Scientist: The target is an ABM domain-containing protein from the SAR202 cluster: MAHVLVKFSVESYAKWRPMFNANESFRAQAGCQSAQVFRDGNNPFEILVLFEWDELENARKFSTSPELKAAMEESGVKGEAQFNFLHEV

The starting design is a 92-residue minibinder: SASAEFFRVRRVAREAAERVLRERGGPDFALFARLVAMLLAQTSRRRLIREPLEEAVERIAREVERSGLPVDPRHRRFLREVLRIVKRELRR

Predicted complex (target, then binder):
């Protein structure tokens, strides 16, 4: 099981969250197993998501897909997302 | 390609949702319309064409509710109109 920590800014959490939830099936088809969502403790417009993925390579492929980029823009994600691809130690 | 099909379905779905929004929705349907368009884009062209209309309405309505937004009869009518347009356009 691989983990990915993603950090990004959103225009509105209230508008972003339903869109994020709706993408669950899309992520699952790519190999995503779970998602845990956090808001930054100091900046409420900063979101962090800890994902579990079946394989890190699937997460890398998904992270650069044009489909994901389109979905993030539609959901009100601002700027670029920071991706951290992680192995548990 | 799979990417080209995805963006074709996405374009058709967005245009349909925006059209219905202009014709009968108000600003309080804007988020619903965007969510519907996104959910439709995640469905294959083949399924969108083959799935009976009322089954598609209920499936998408369940997805919208699971995503955190309420779905009442007005939302279902909106969704039905969007799906009718999408099904027609994708059959061309």
């Amino acid at each position: 099981m691989a983990h990915v920590l993603v950090k990004f800014s959103v225009e509105s959490y209230a508008k972003w969250r339903p869109m994020f939830n709706a993408n669950e099936s899309f992520r699952a088809q790519a190999g995503c197993q779970s998602a845990q969502v956090f808001r930054d403790g100091n900046n409420p417009f900063e979101i962090l998501v800890l994902f579990e993925w079946d394989e890190l390579e699937n997460a890398r492929k998904f992270s650069t897909s044009p489909e994901l980029k389109a979905a993030m823009e539609e959901s009100g994600v601002k700027g670029e997302a920071q991706f951290n691809f992680l192995h548990e130690v | 390609s799979a990417s080209a099909e995805f963006f074709r379905v996405r374009r058709v779905a967005r245009e349909a949702a925006e059209r219905v929004l202009r014709e009968r929705g108000g600003p309080d349907f804007a988020l619903f319309a965007r969510l519907v368009a996104m959910l439709l884009a995640q469905t294959s062209r083949r399924r969108l064409i083959r799935e009976p209309l009322e089954e598609a309405v209920e499936r998408i309505a369940r997805e919208v509710e699971r995503s955190g937004l309420p779905v009442d009869p007005r939302h279902r009518r909106f969704l039905r109109e969007v799906l009718r347009i999408v099904k027609r356009e994708l059959r061309r």

Where do they meet?

Colleague: On a helical face of the target. The binder's first helix lies against target Pro66, Glu67, Ala70 and Glu74, and its second runs across Lys15, Pro18, Met19, Ala22, Asn23 and Phe26. Its fourth helix and the following loop reach Pro18 and Asn21. All structures and binding changes here come from computer prediction rather than measurement. Each mutant is compared with the reference, the best design up to that point.

Scientist: Were the binder to carry tyrosine in place of Phe6, how would it fare?

Colleague: Likely better than the reference. Both rings pack from the first helix against target Glu67. Tyrosine's hydroxyl may suit that charged neighbor, though no new hydrogen bond appears. Tyr6 is carried forward.

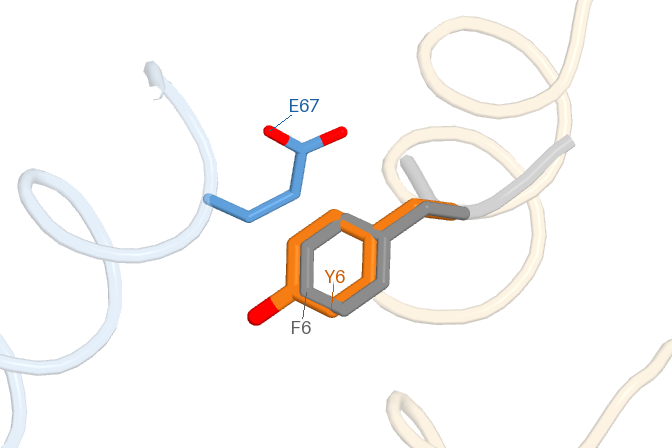
Tyrosine replaces binder Phe6 beside target Glu67, with the old side chain gray, the new one orange and the target's residues blue. The close-ups each come from a single predicted structure, whose polar contacts are dashed; a bond that most other predictions lack is treated as absent in the text.

Scientist: Does phenylalanine in place of Ser3 enhance binding?

Colleague: No, predicted binding falls sharply. Binder Ser3 hydrogen bonds to target Glu67, and the mutant has no reliable placement on the target. A bulky ring cannot supply that bond and may crowd the site. Ser3 stays.

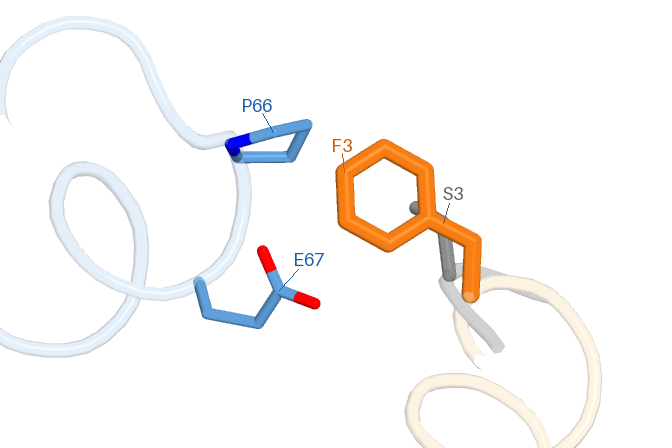
Phenylalanine replaces binder Ser3 near target Pro66 and Glu67.

Scientist: With phenylalanine in place of Tyr6 and alanine in place of Arg34, would the binder hold on more firmly?

Colleague: No, less firmly, by prediction. Phe6 packs against target Phe26 and Glu67. On the second helix, Ala34 touches target Met19 but gives up arginine's hydrogen bond to the Glu74 backbone, while binder Phe7 loses target Ala70. Phenylalanine at position 6 is already the less favored choice, so alanine need not be responsible. Neither is kept.

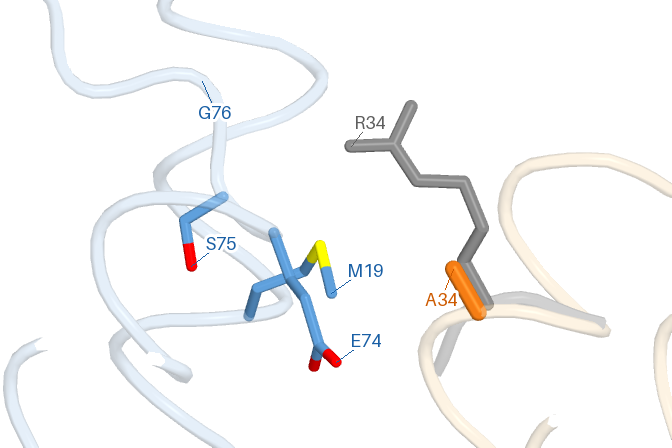
Alanine replaces binder Arg34 near target Met19, Glu74, Ser75 and Gly76.

Scientist: How do valine in place of Ala2 and alanine in place of Arg10 alter the interaction?

Colleague: The modelled interaction is diminished. Binder Ala2 only grazes target Glu67, whereas Arg10 packs against Ala70 and forms a salt bridge with Glu74. Neither replacement keeps a lasting contact. The lost charge pair is the likelier cause, though it is not isolated. The reference stands.

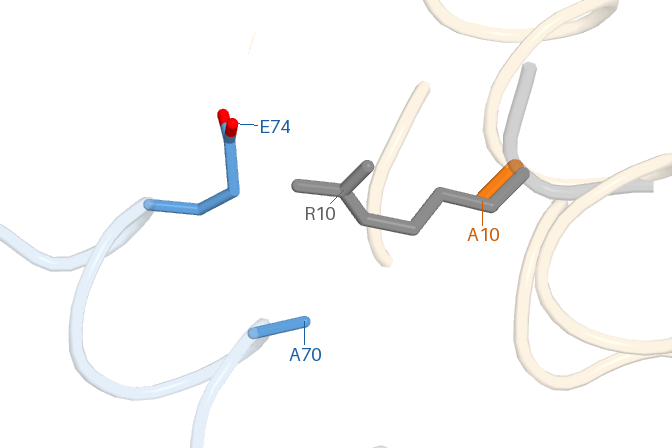
Alanine replaces binder Arg10 near target Ala70 and Glu74.

Scientist: How would the binder fare with asparagine in place of Tyr6?

Colleague: Likely far worse. Tyrosine rests against target Glu67, but with asparagine the binding arrangement becomes uncertain. Since phenylalanine also packs here, the position seems to need a broad ring, with polarity alone being insufficient. Tyr6 stays.

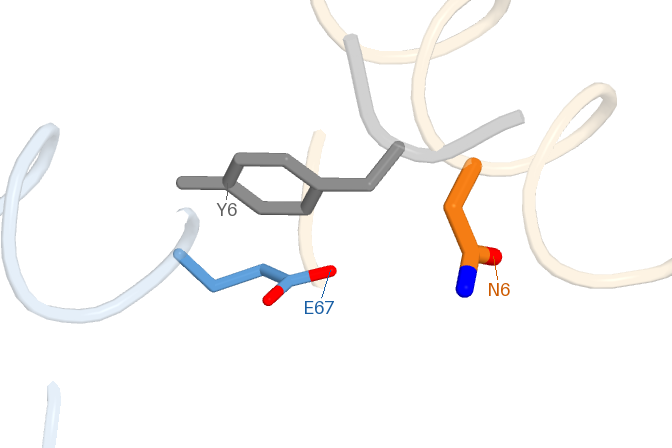
Asparagine replaces binder Tyr6 beside target Glu67.

Scientist: Do phenylalanine in place of Met38 and valine in place of Gln42 enhance binding?

Colleague: No, they greatly reduce predicted binding. Both sit on the second helix. Met38 packs against target Met19 and Ala71, and the ring adds Ala22 and Asn23. Val42 still touches target Phe26 but loses glutamine's hydrogen bond to Asn23. A rigid ring may fit poorly despite touching more, or the shorter, branched valine may be costly. Both are dropped.

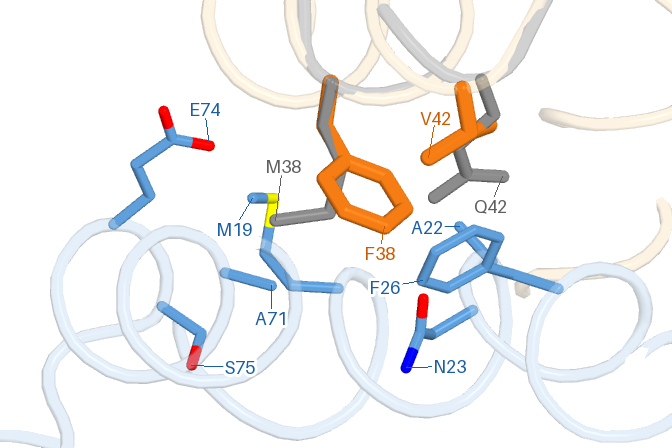
Phenylalanine and valine replace binder Met38 and Gln42 near target Met19, Asn23, Phe26 and Ala71.

Scientist: With leucine in place of Phe7 and isoleucine in place of Arg10, would the grip be firmer?

Colleague: No, it is expected to be less firm. Binder Phe7 covers target Pro66, Glu67 and Ala70, while leucine just brushes Pro66. Ile10 loses both the Ala70 packing and the Glu74 salt bridge. Binder Met38 gains contact with target Asn23, apparently too little to offset the first helix's losses. The reference stands.

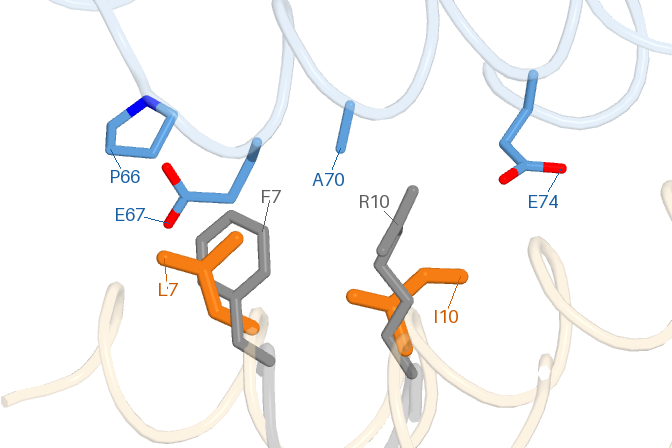
Leucine and isoleucine replace binder Phe7 and Arg10 near target Pro66, Glu67, Ala70 and Glu74.

Scientist: What do histidine in place of Arg34 and methionine in place of Gln42 do to the interaction?

Colleague: They leave it about the same in the prediction. His34 trades the hydrogen bond to the target's Glu74 backbone for packing against Met19. Met42 keeps target Phe26 but loses the bond to Asn23. Neither bond seems indispensable, although the new packing may compensate. With no clear gain, neither substitution is adopted.

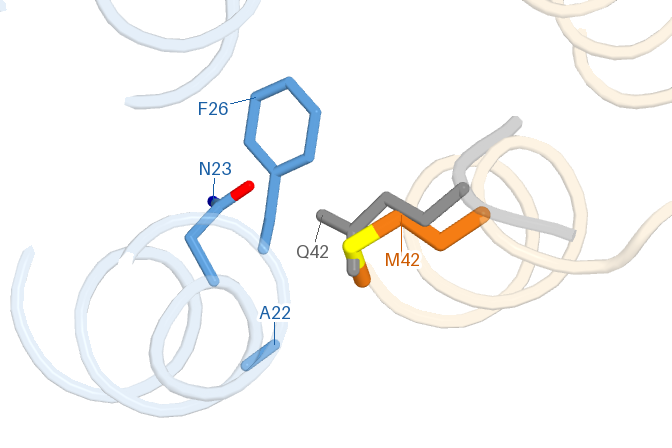
Methionine replaces binder Gln42 near target Ala22, Asn23 and Phe26.

Scientist: Were the binder to carry valine in place of Leu31 and lysine in place of Leu35, how would it fare?

Colleague: Likely far worse. On the second helix, Leu31 lightly touches target Lys15 and Met19, and Leu35 packs against Pro18 and Met19. The mutant's position on the target is uncertain. Putting a charge on that hydrophobic patch is a plausible cause, but valine may contribute. Both leucines stay.

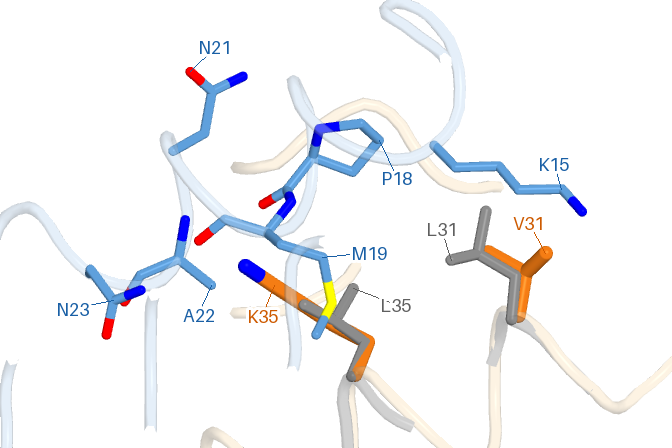
Lysine and valine replace binder Leu35 and Leu31 near target Lys15, Pro18 and Met19, with the mutant laid onto the earlier design's pose.

Scientist: Do proline in place of Arg45 and alanine in place of Ser67 enhance binding?

Colleague: Yes, they enhance predicted binding. Position 45, in the third helix, has no lasting target contact either way. On the fourth helix, Ala67 keeps serine's backbone hydrogen bond to target Asn21 and its packing against Ala22, though not Pro18. The contacts do not explain the gain. Alanine may favor its helix, or proline may shape the fold. Both are carried forward.

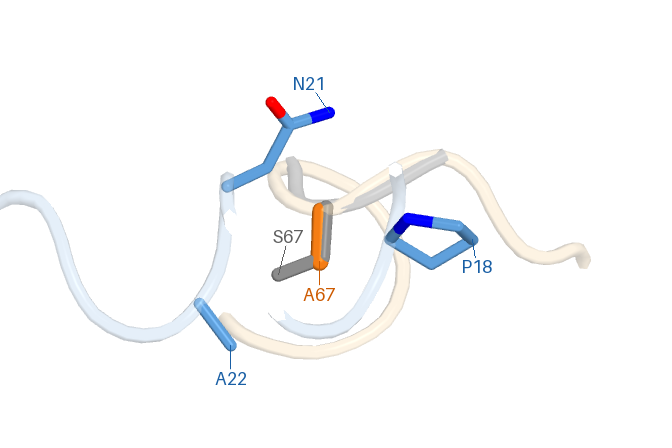
Alanine replaces binder Ser67 near target Pro18, Asn21 and Ala22.

Scientist: With lysine in place of Arg66, would the binder hold on more firmly?

Colleague: No, about as firmly as before, by prediction. Binder Arg66 pairs with target Glu24 in the starting design, but has no persistent contact in the reference, and neither does lysine. Neighboring Ala67 picks up target Pro18 without evident benefit. Arg66 stays.

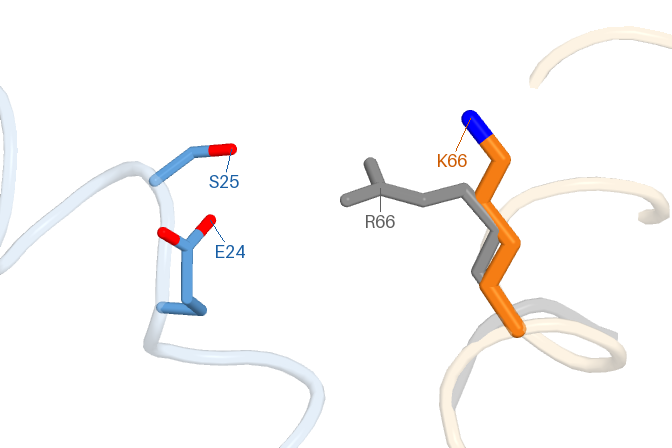
Lysine replaces binder Arg66 near target Glu24 and Ser25.

Scientist: How do isoleucine in place of Ser3 and tyrosine in place of Met38 alter the interaction?

Colleague: The modelled interaction is greatly diminished. Ile3 loses the hydrogen bond to target Glu67 and scarcely reaches it. Tyr38 keeps target Met19 and Ala71, adds Ala22 and Asn23, and hydrogen bonds to Asn23. Binder Gln42 switches its bond from Asn23 to the Ala22 backbone. The ring may displace a useful partner, but losing serine could also account for the fall. Neither is kept.

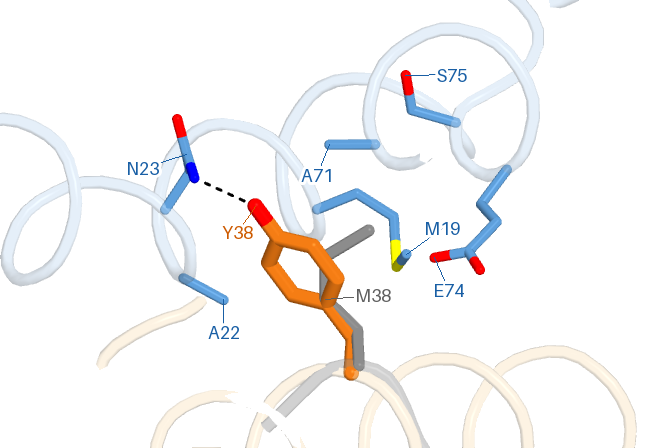
Tyrosine replaces binder Met38 near target Met19, Ala22, Asn23 and Ala71.

Scientist: How would the binder fare with arginine in place of Glu18 and threonine in place of Val64?

Colleague: Likely better than the reference. These positions, in the first and fourth helices, make no steady contact with the target before or after. Elsewhere, binder Tyr6 gains packing against target Phe26, and Gln42 adds a hydrogen bond to the Ala22 backbone. The effect is presumably indirect, and neither substitution can be credited alone. Both are carried forward.

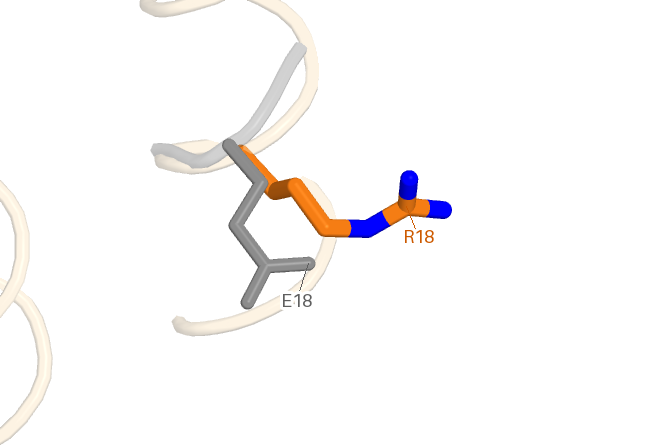
Arginine replaces binder Glu18, with no target residue close enough to be drawn.

Scientist: Does glutamine in place of Ala67 enhance binding?

Colleague: No, predicted binding drops steeply. Binder Ala67 nestles against target Pro18, Asn21 and Ala22, with its backbone bonded to Asn21. The mutant has no dependable bound arrangement. Serine and alanine both fit, so glutamine is probably too large for this close approach. Ala67 stays.

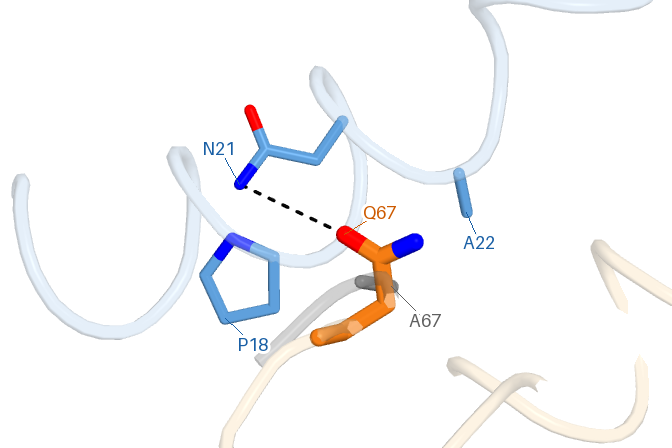
Glutamine replaces binder Ala67 near target Pro18, Asn21 and Ala22.

Scientist: With aspartate in place of Ser3 and valine in place of Ala67, would the grip be firmer?

Colleague: No, it is expected to be far weaker, and the mutant cannot be placed with confidence. Aspartate would face the like charge of target Glu67, serine's bonding partner. Branched valine may crowd target Pro18, Asn21 and Ala22. Either could be responsible, and both are dropped.

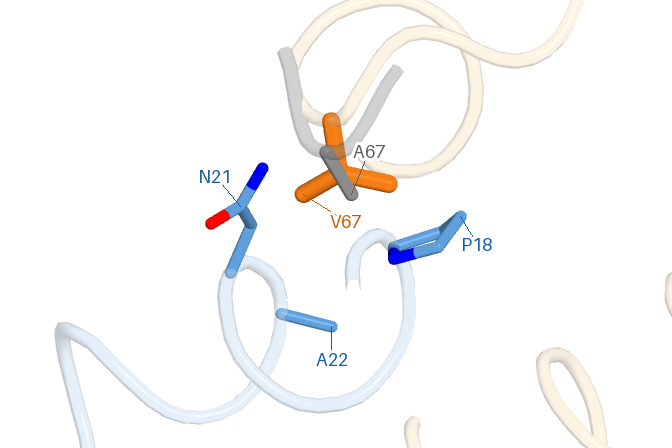
Valine replaces binder Ala67 near target Pro18, Asn21 and Ala22.

Scientist: How do tyrosine in place of Arg10 and arginine in place of Met38 alter the interaction?

Colleague: They weaken it greatly in the prediction. Tyr10 packs against and hydrogen bonds to target Glu74, but loses the salt bridge and Ala70. Arg38 keeps target Met19 and Ala71, adds Asn23 and Glu74, and bonds to the Ala70 backbone. Those additions may not repay the lost charge pair or the cost of a charge among hydrophobic neighbors. The reference stands.

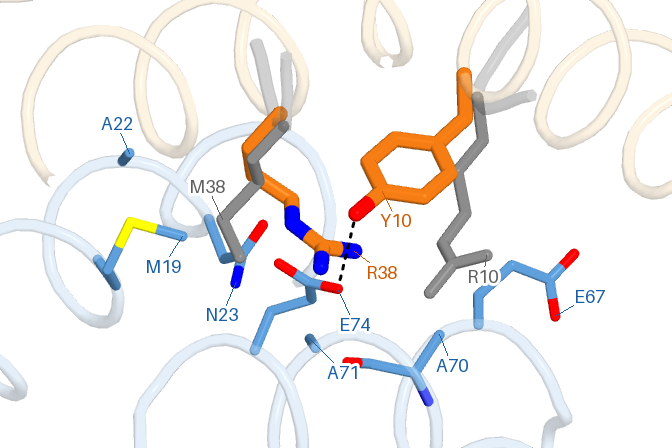
Arginine and tyrosine replace binder Met38 and Arg10 near target Met19, Asn23, Ala70, Ala71 and Glu74.

Scientist: Were the binder to carry isoleucine in place of Leu31 and alanine in place of Leu69, how would it fare?

Colleague: Likely far worse. Leu31 packs against target Lys15 and Met19, and Leu69, in the loop, against Pro18. Neither replacement holds those contacts. Binder Leu35 also loses target Ala22, while Arg34 leaves Met19 and approaches the like charge of Lys15. This edge of the interface seems to loosen, and both leucines stay.

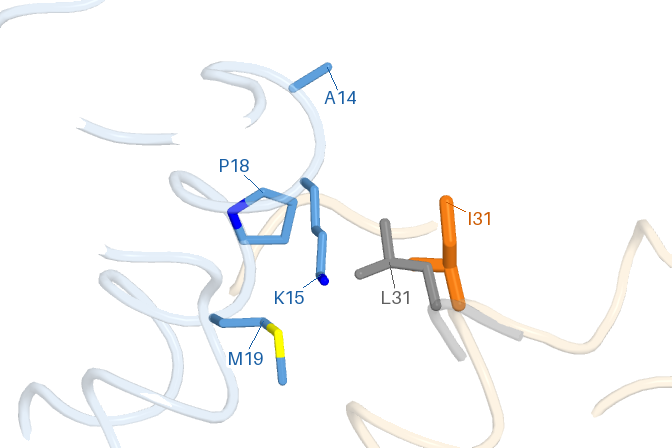
Isoleucine replaces binder Leu31 near target Ala14, Lys15, Pro18 and Met19.

Scientist: Which design comes out best overall?

Colleague: The one carrying Tyr6, Arg18, Pro45, Thr64 and Ala67. It is predicted to bind far better than the starting design, with a confidently modelled interface: SASAEYFRVRRVAREAARRVLRERGGPDFALFARLVAMLLAQTSPRRLIREPLEEAVERIARETERAGLPVDPRHRRFLREVLRIVKRELRR

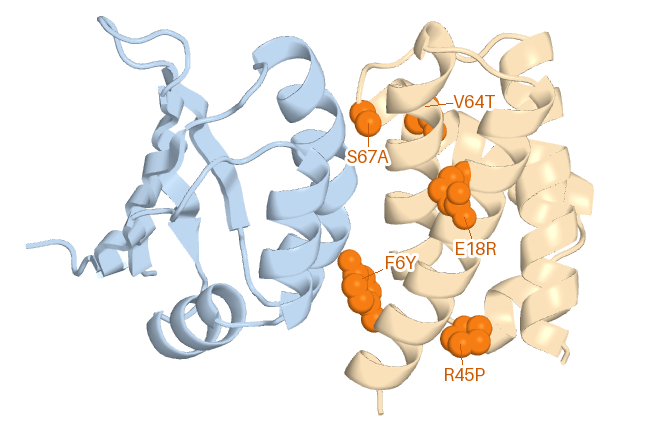
The whole final complex has the target in pale blue and the binder in pale orange, with side chains that differ from the start as orange spheres.

Scientist: What does this target want from a binder?

Colleague: On the first helix, the predictions favor a small hydrogen bond donor, Ser3, toward target Glu67. They favor aromatic rings at Tyr6 and Phe7 over target Phe26, Pro66, Glu67 and Ala70, and positive charge toward Glu74, supplied by Arg10 and Arg14.

The target's patch around Pro18, Met19 and Ala22 appears to suit hydrophobic side chains: binder Leu31, Leu35, Leu39, Leu69 and the flexible Met38. Binder position 67 should stay tiny, with its backbone close to target Asn21. Positions 34, 42 and 66 seem more tolerant, and substitutions outside the interface can help.

The clearest things to avoid are bulk at binder positions 3 and 67 and loss of the ring at 6. With less certainty, since they appear only in paired substitutions, the predictions also disfavor negative charge at 3, replacing Phe7 or Arg10, trimming or reshaping the leucines at 31 and 69, lysine at 35, and rings or charge at 38, even where those add contacts.